Student: The target is a DUF2000 domain-containing protein from Alphaproteobacteria: MQEDLRLAIIVNPELPLGLLANTVGTISIGLGAKLPYIAARQLTDKSGTAIDISSDRPVPVLQADAETIRSIVLKAASFEERQAVVAFPAFARSMHVYAEYEKTFPDKELSSETIDGVGIAGPAKWVRSLTGSLKLLR

The starting nanobody is: QVQLVESGGGLVQAGGSLRLSCAASGSISDLDIPGWYRQAPGKQRELVAAIIFDGNIDYADSVKGRFTLSRDNAKNTVYLQMNSLKPEDTAVYYCNVQSIGSYWGQGTQVTVSS

The two are predicted to dock like this:
């Protein structure tokens, strides 16, 4: 377990509620897949019912406008000590099949795209440097 | 599991100051997000201030520059210093700690008279 690891999700607060929830949910899946040890446990209640945990640590959800989210994605992607950068670009909203997304992505330039949200994971100082001016999602 | 107990609320005249305290029954981790919310009559509960990532503090625009959030890890206590109070600051103030789940105190009334 990495004691210095911090996670944050940044999402555009202007997204409609359903899209916002989906964006956060799909980013969370990507973070969990990159960092499976944060959710690798089961818990058993007093009646013997077992469930899987969601996360072993808080995952703050912050807000920013699309331009700021894009900037964070590009900065985070270039950092060697990052452990995860999971982005949800707006063009992903309309992809029905993952193969289409994979085929389309190389034709895109993230510096020119609207990014609905990003999940980041890495050293505490680095995560703070990217998120220090941001507010919690209201 | 964790119990949060607020104190320091009361009646104060506009321009005055109050310091709210929130004592936790257990440790508040560096990963946790301690803070304060408030709810005025007929309004939605709103964020006042929260500590993110050990020291990044998110203040509501309406209180920035007037309120200061701090914590004392040795005492498991979070403080909200409220200066230059205005009648619109009148509300029930709730301590909150966002961890894996979310923990709330019972609330303390702050009333600012003009």
């Amino acid at each position: 377990m990495q004691e210095d690891l911090r996670l944050a999700i940044i999402v555009n607060p202007e997204l409609p509620l359903g899209l916002l929830a989906n964006t956060v949910g799909t980013i969370s899946i990507g973070l969990g897949a990159k960092l499976p040890y944060i959710a690798a446990r089961q818990l058993t209640d007093k009646s013997g019912t077992a469930i899987d945990i969601s996360s072993d640590r808080p995952v703050p959800v912050l807000q920013a406008d699309a331009e700021t989210i894009r900037s964070i994605v590009l900065k985070a992607a270039s950092f060697e000590e990052r452990q995860a950068v999971v982005a949800f670009p707006a063009f992903a909203r309309s992809m029905h099949v993952y193969a289409e997304y994979e085929k389309t992505f190389p034709d895109k330039e993230l510096s020119s795209e609207t990014i609905d949200g990003v999940g980041i994971a890495g050293p505490a100082k680095w995560v703070r440097s990217l998120t220090g001016s941001l507010k919690l999602l209201r | 599991q964790v119990q949060l107990v607020e104190s320091g609320g009361g009646l104060v005249q506009a321009g005055g100051s109050l310091r709210l305290s929130c004592a936790a029954s257990g440790s508040i981790s560096d990963l946790d997000i301690p803070g304060w919310y408030r709810q005025a009559p007929g309004k939605q509960r709103e964020l006042v201030a929260a500590i993110i990532f050990d020291g990044n503090i998110d203040y509501a625009d309406s209180v920035k520059g007037r309120f200061t959030l701090s914590r004392d890890n040795a005492k498991n206590t979070v403080y909200l210093q409220m200066n230059s109070l205005k009648p619109e600051d009148t509300a029930v103030y709730y301590c909150n700690v966002q961890s894996i789940g979310s923990y709330w105190g019972q609330g303390t009334q702050v009333t600012v008279s003009s």

All structures and binding outcomes here are predictions, with no affinity measurements behind them.

Numbering sequentially along each chain, what does D32S+F53R+Y59H do?

Tutor: The binder's Phe53, in CDR2, packs against the target's Arg6, Ala8, Pro60, Val127 and Arg128. Asp32 grazes target Pro58, and Tyr59 grazes target Lys135 and Arg138. The variant ranks lower, with no reliable pose. A positive charge probably suits neither the nonpolar patch nor its flanking arginines.

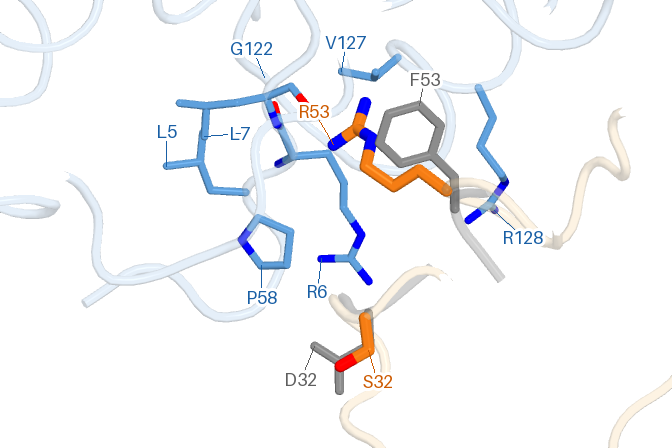
F53R and D32S near target Arg6, Pro58 and Val127, overlaid on the parent pose, with old side chains gray, new ones orange and target residues blue. Dashes in these pictures mark polar contacts in a single prediction; the text follows the consensus of the predictions, so the two can differ.

Student: What about D32G+A50F+D54P?

Tutor: The binder's Asp54 forms a salt bridge with target Arg128, while Ala50 and Asp32 brush target Leu136 and Pro58, respectively. This set is expected to hurt, and its placement is uncertain. Proline cannot keep the bridge and may distort CDR2, though the other changes could contribute.

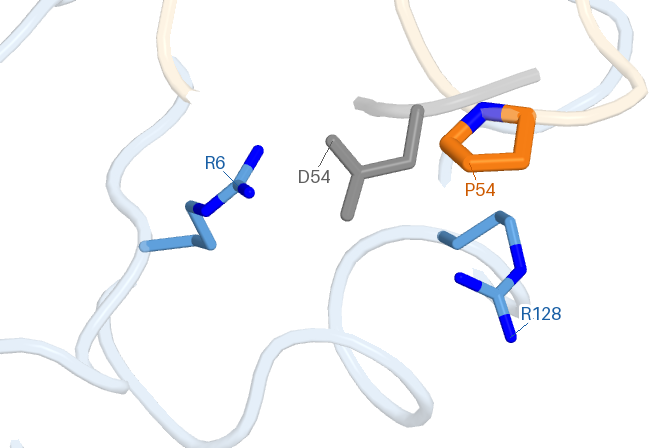
D54P beside target Arg6 and Arg128.

Student: And D54Y+I100H?

Tutor: Besides Asp54, this replaces Ile100 in CDR3, which rests against target Asp56. It ranks lower and finds no convincing pose. Losing the negative charge near Arg128 is one possible reason.

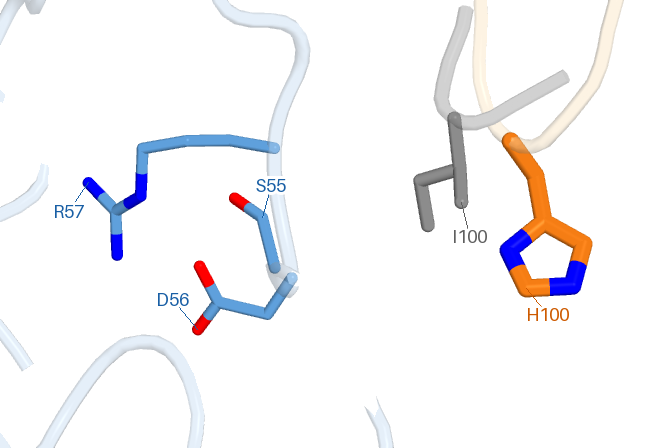
I100H near target Ser55, Asp56 and Arg57, overlaid on the parent pose.

Student: How does L31E+F53E+N56E fare?

Tutor: Alongside Phe53, it replaces Leu31 in CDR1, which lies against target Arg6 and Pro58, and Asn56, which meets target Gly132. The trio is expected to hurt, leaving the binding arrangement unclear. Despite the nearby arginines, burying a charge in place of Phe53 is probably costly.

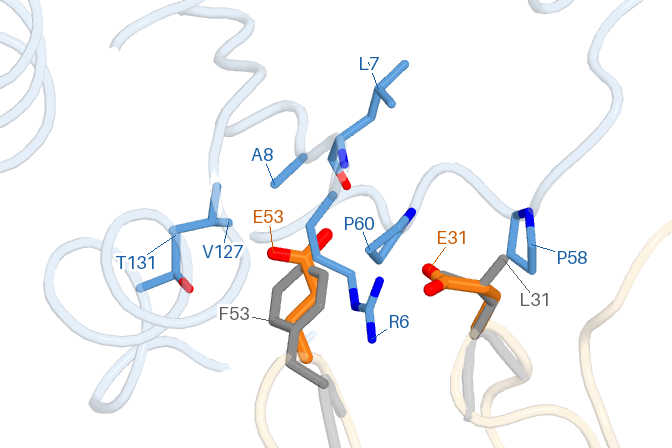
F53E and L31E near target Arg6, Pro58 and Pro60, overlaid on the parent pose.

Student: What happens with F53I+D58Q+I100D?

Tutor: Phe53 and Ile100 go, as does the binder's Asp58, which packs against target Lys135, hydrogen-bonds to the Leu136 backbone and pairs with Arg138. The design ranks lower, without a dependable pose. Isoleucine offers less surface than a ring, and glutamine cannot form a salt bridge; either could matter.

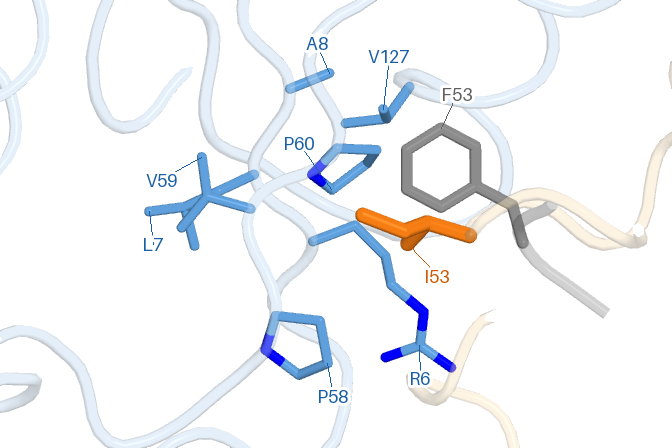
F53I near target Arg6, Pro60 and Val127, overlaid on the parent pose.

Student: Suppose the pair is D30W+F53I?

Tutor: The binder's Asp30 only skims target Arg6, whereas Phe53 sits on the nonpolar patch. This ranks lower too, with no trustworthy placement. Hydrophobicity alone may be insufficient at 53, although F53I is never tested by itself.

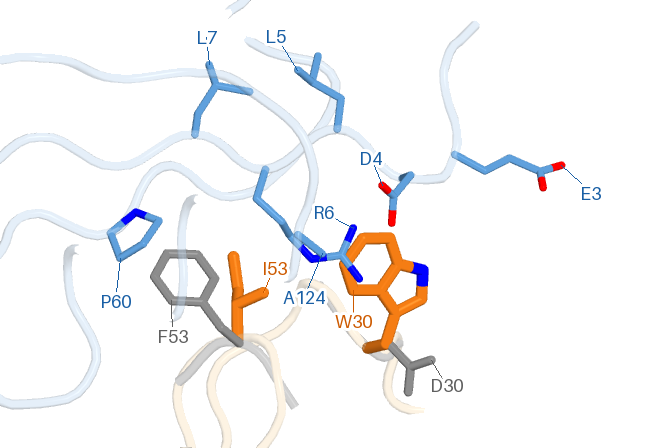
F53I and D30W near target Glu3, Arg6 and Pro60, overlaid on the parent pose.

Student: What about N56Y+S99G?

Tutor: The binder's Asn56 lies against target Gly132, and Ser99 lightly touches target Pro58. The pair is expected to hurt, and no clear pose emerges. Tyrosine may crowd the target loop, or glycine may loosen CDR3.

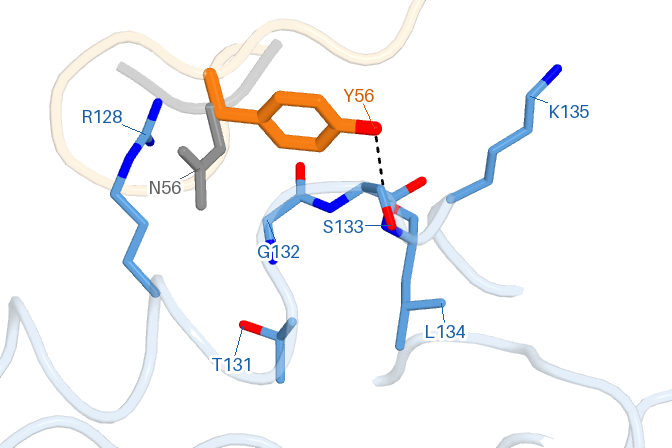
N56Y beside target Gly132, Ser133 and Leu134.

Student: And L31Y+D58Q?

Tutor: Leu31 contacts the target's Arg6 and Pro58, and Asp58 pairs with its Arg138. The result ranks lower, with the pose unresolved. Neutralizing Asp58 is again a suspect, but so is the added bulk at 31.

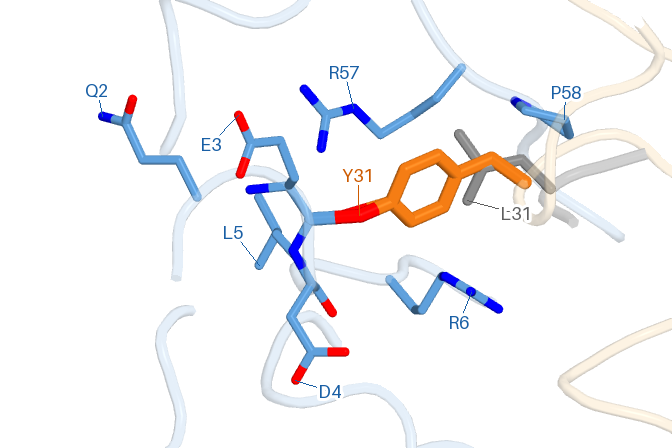
L31Y near target Arg6, Arg57 and Pro58.

Student: What does D54E+G55Y do?

Tutor: Asp54 bridges to target Arg128, while the binder's Gly55 has no lasting contact. This pair ranks higher and becomes the parent sequence. Tyr55 now packs against Arg128, while Glu54 makes no steady contact. A ring lying against arginine plausibly outweighs the lost bridge, though the two changes are not separated.

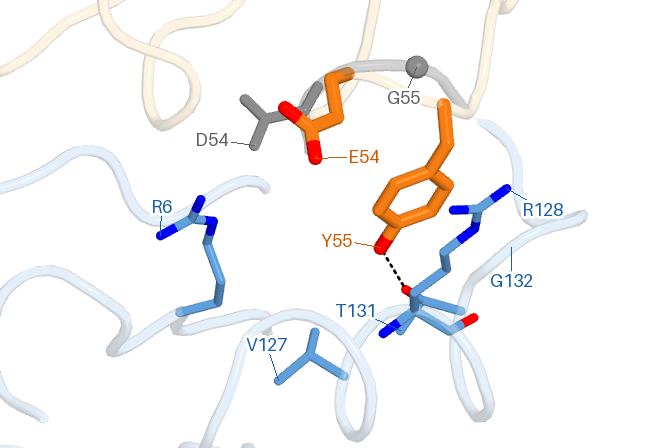
D54E and G55Y near target Arg6, Arg128 and Thr131.

Student: How about D30N+I100F on that parent?

Tutor: Asp30 grazes target Arg6, and Ile100 packs against target Asp56. The variant ranks far lower and has no credible pose. These modest contacts do not explain so large a drop.

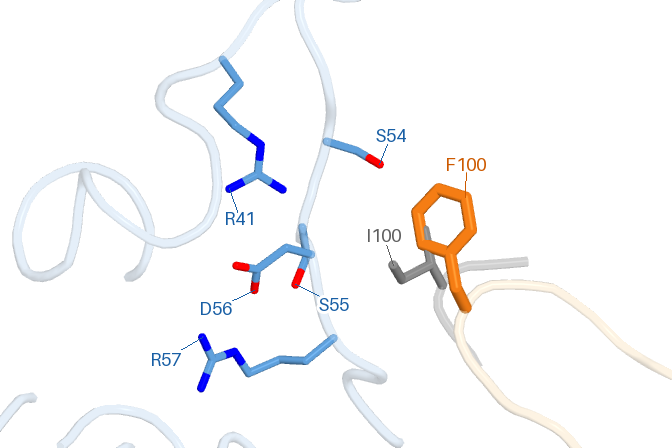
I100F near target Ser55, Asp56 and Arg57.

Student: And N56D+D58Y?

Tutor: In this parent, Asn56 touches target Gly132 and hydrogen-bonds to the Leu134 backbone. Asp58 bridges to target Lys135 and Arg138 and bonds to the Leu136 backbone. The pair is expected to hurt greatly, with no settled placement. Aspartate lacks asparagine's side-chain hydrogen donor, and tyrosine lacks the charge, so both grips on this loop may fail.

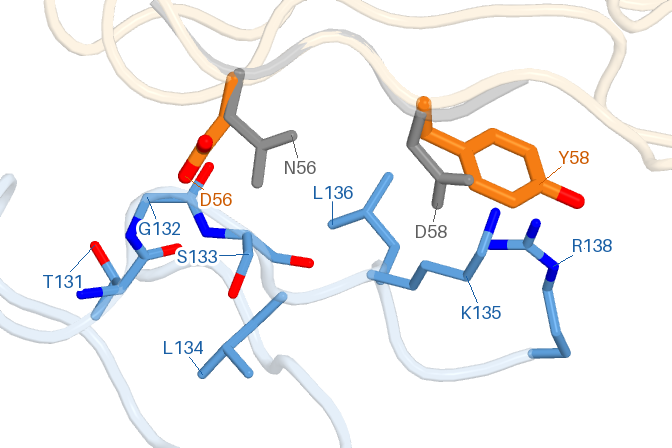
D58Y and N56D near target Leu134, Lys135 and Arg138, overlaid on the parent pose.

Student: What comes of Y55W+D58A+I100L?

Tutor: Tyr55 rests on target Arg128, Asp58 holds the target's Lys135 to Arg138 stretch, and Ile100 meets target Asp56. This ranks far lower, and the pose is uncertain. Two changes are fairly conservative, so removing Asp58's charge and hydrogen bonding is the likeliest cause.

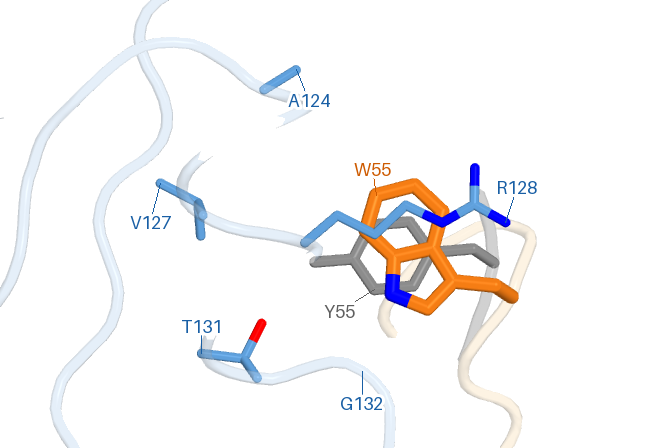
Y55W near target Arg128, Thr131 and Gly132, overlaid on the parent pose.

Student: What about L31D+P34T+I100D?

Tutor: Leu31 packs against target Arg6 and Pro58, Pro34 has no regular contact, and Ile100 touches target Asp56. The set is expected to help, and all three changes enter the parent sequence. Asp31 forms a salt bridge with Arg6, Thr34 stays out of contact, and Asp100 only brushes target Ser55 and Asp56. The binder's Asp30 backbone also bonds to Arg6, although Phe53 loses target Val127. A better hold on Arg6 may explain the gain.

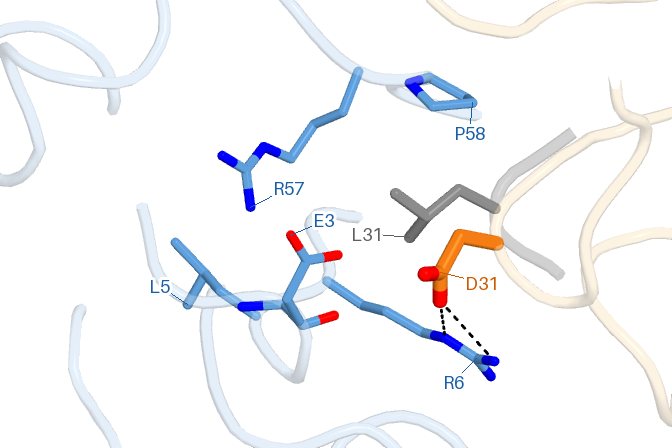
L31D near target Arg6, Arg57 and Pro58.

Student: And D32L+D100S?

Tutor: Asp32 skims target Pro58, and Asp100 skims target Ser55 and Asp56. The ranking is about level, so the parent sequence stays. Leu32 remains peripheral, and Ser100 packs against Asp56. Binder Asp31 loses its bridge to Arg6 while Glu54 gains one to Arg128, so the shifts may cancel.

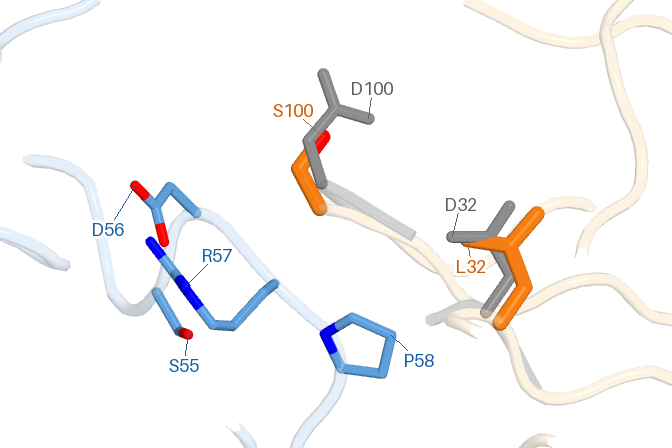
D100S and D32L near target Ser55, Asp56 and Pro58.

Student: What does D31H+Y55G do?

Tutor: Asp31 pairs with target Arg6, and Tyr55 packs against target Arg128 and hydrogen-bonds to Thr131. This variant ranks lower. His31 touches and hydrogen-bonds to Arg6 and bonds to the target's Glu3 backbone, but Gly55 has no stable contact. Binder Phe53 and Glu54 also lose Arg6. The new bonds apparently cannot replace the ring and salt bridges.

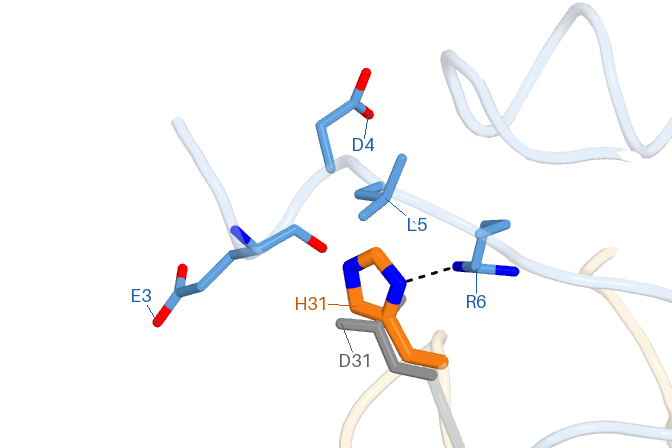
D31H near target Glu3 and Arg6.

Student: And F53W+Y59M?

Tutor: Phe53 now packs against target Arg6 and Pro60, while Tyr59 grazes target Lys135 and Arg138. The pair ranks higher and is kept. Trp53 covers Arg6 and Pro60 and also reaches target Leu7 and Val127, whereas Met59 only brushes Arg138. Glu54 regains a bridge to Arg128, and Tyr55 adds target Gly132. The larger ring probably fills the patch better, though Met59 may contribute.

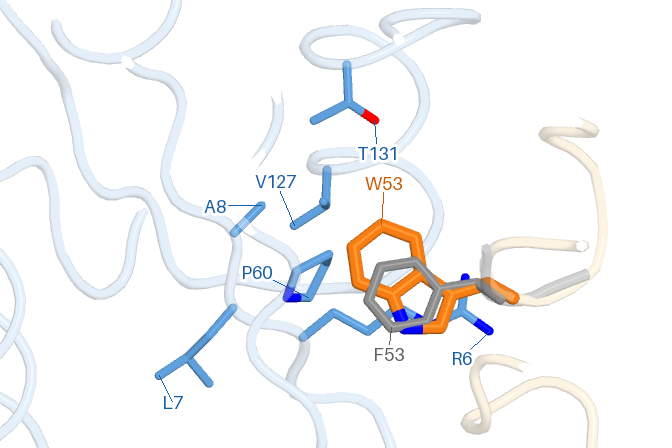
F53W near target Arg6, Leu7, Pro60 and Val127.

Student: Which design is best overall?

Tutor: That one, carrying L31D+P34T+F53W+D54E+G55Y+Y59M+I100D. It ranks far higher than the start, with moderate confidence in its predicted interface. Its sequence is: QVQLVESGGGLVQAGGSLRLSCAASGSISDDDITGWYRQAPGKQRELVAAIIWEYNIDMADSVKGRFTLSRDNAKNTVYLQMNSLKPEDTAVYYCNVQSDGSYWGQGTQVTVSS

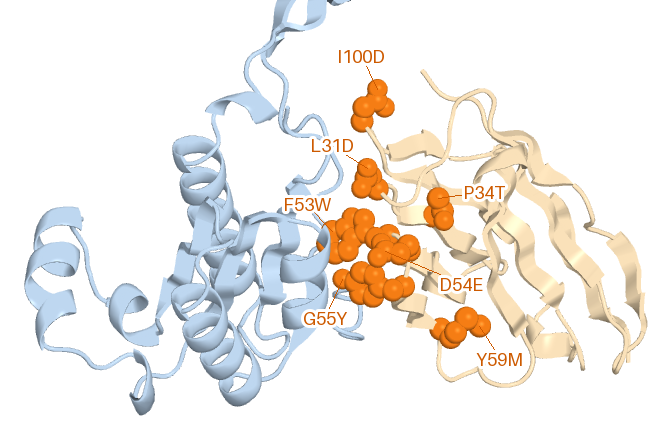
The final complex, with the target pale blue, the binder pale orange and side chains that differ from the start as orange spheres.

Student: So what does this target want from a binder?

Tutor: The predictions favor an aromatic core edged with acidic residues, mostly from CDR2. Position 53 suits a large ring over target Arg6, Leu7, Pro60 and Val127, with the binder's Ile33 and Ile52 also packing against Pro60. Tyrosine at 55 lies against target Arg128 and bonds to Thr131. Acidic side chains at 31, 54 and 58 meet the target's Arg6, Arg128 and Arg138, while asparagine at 56 bonds to the backbone of target Gly132 and Leu134.

The predictions disfavor charged or smaller side chains at 53, a return to glycine at 55, and replacing Asn56 or Asp58. Binder positions 32 and 100 look less demanding, though not free to take anything. Since every round combines changes, each preference remains an inference.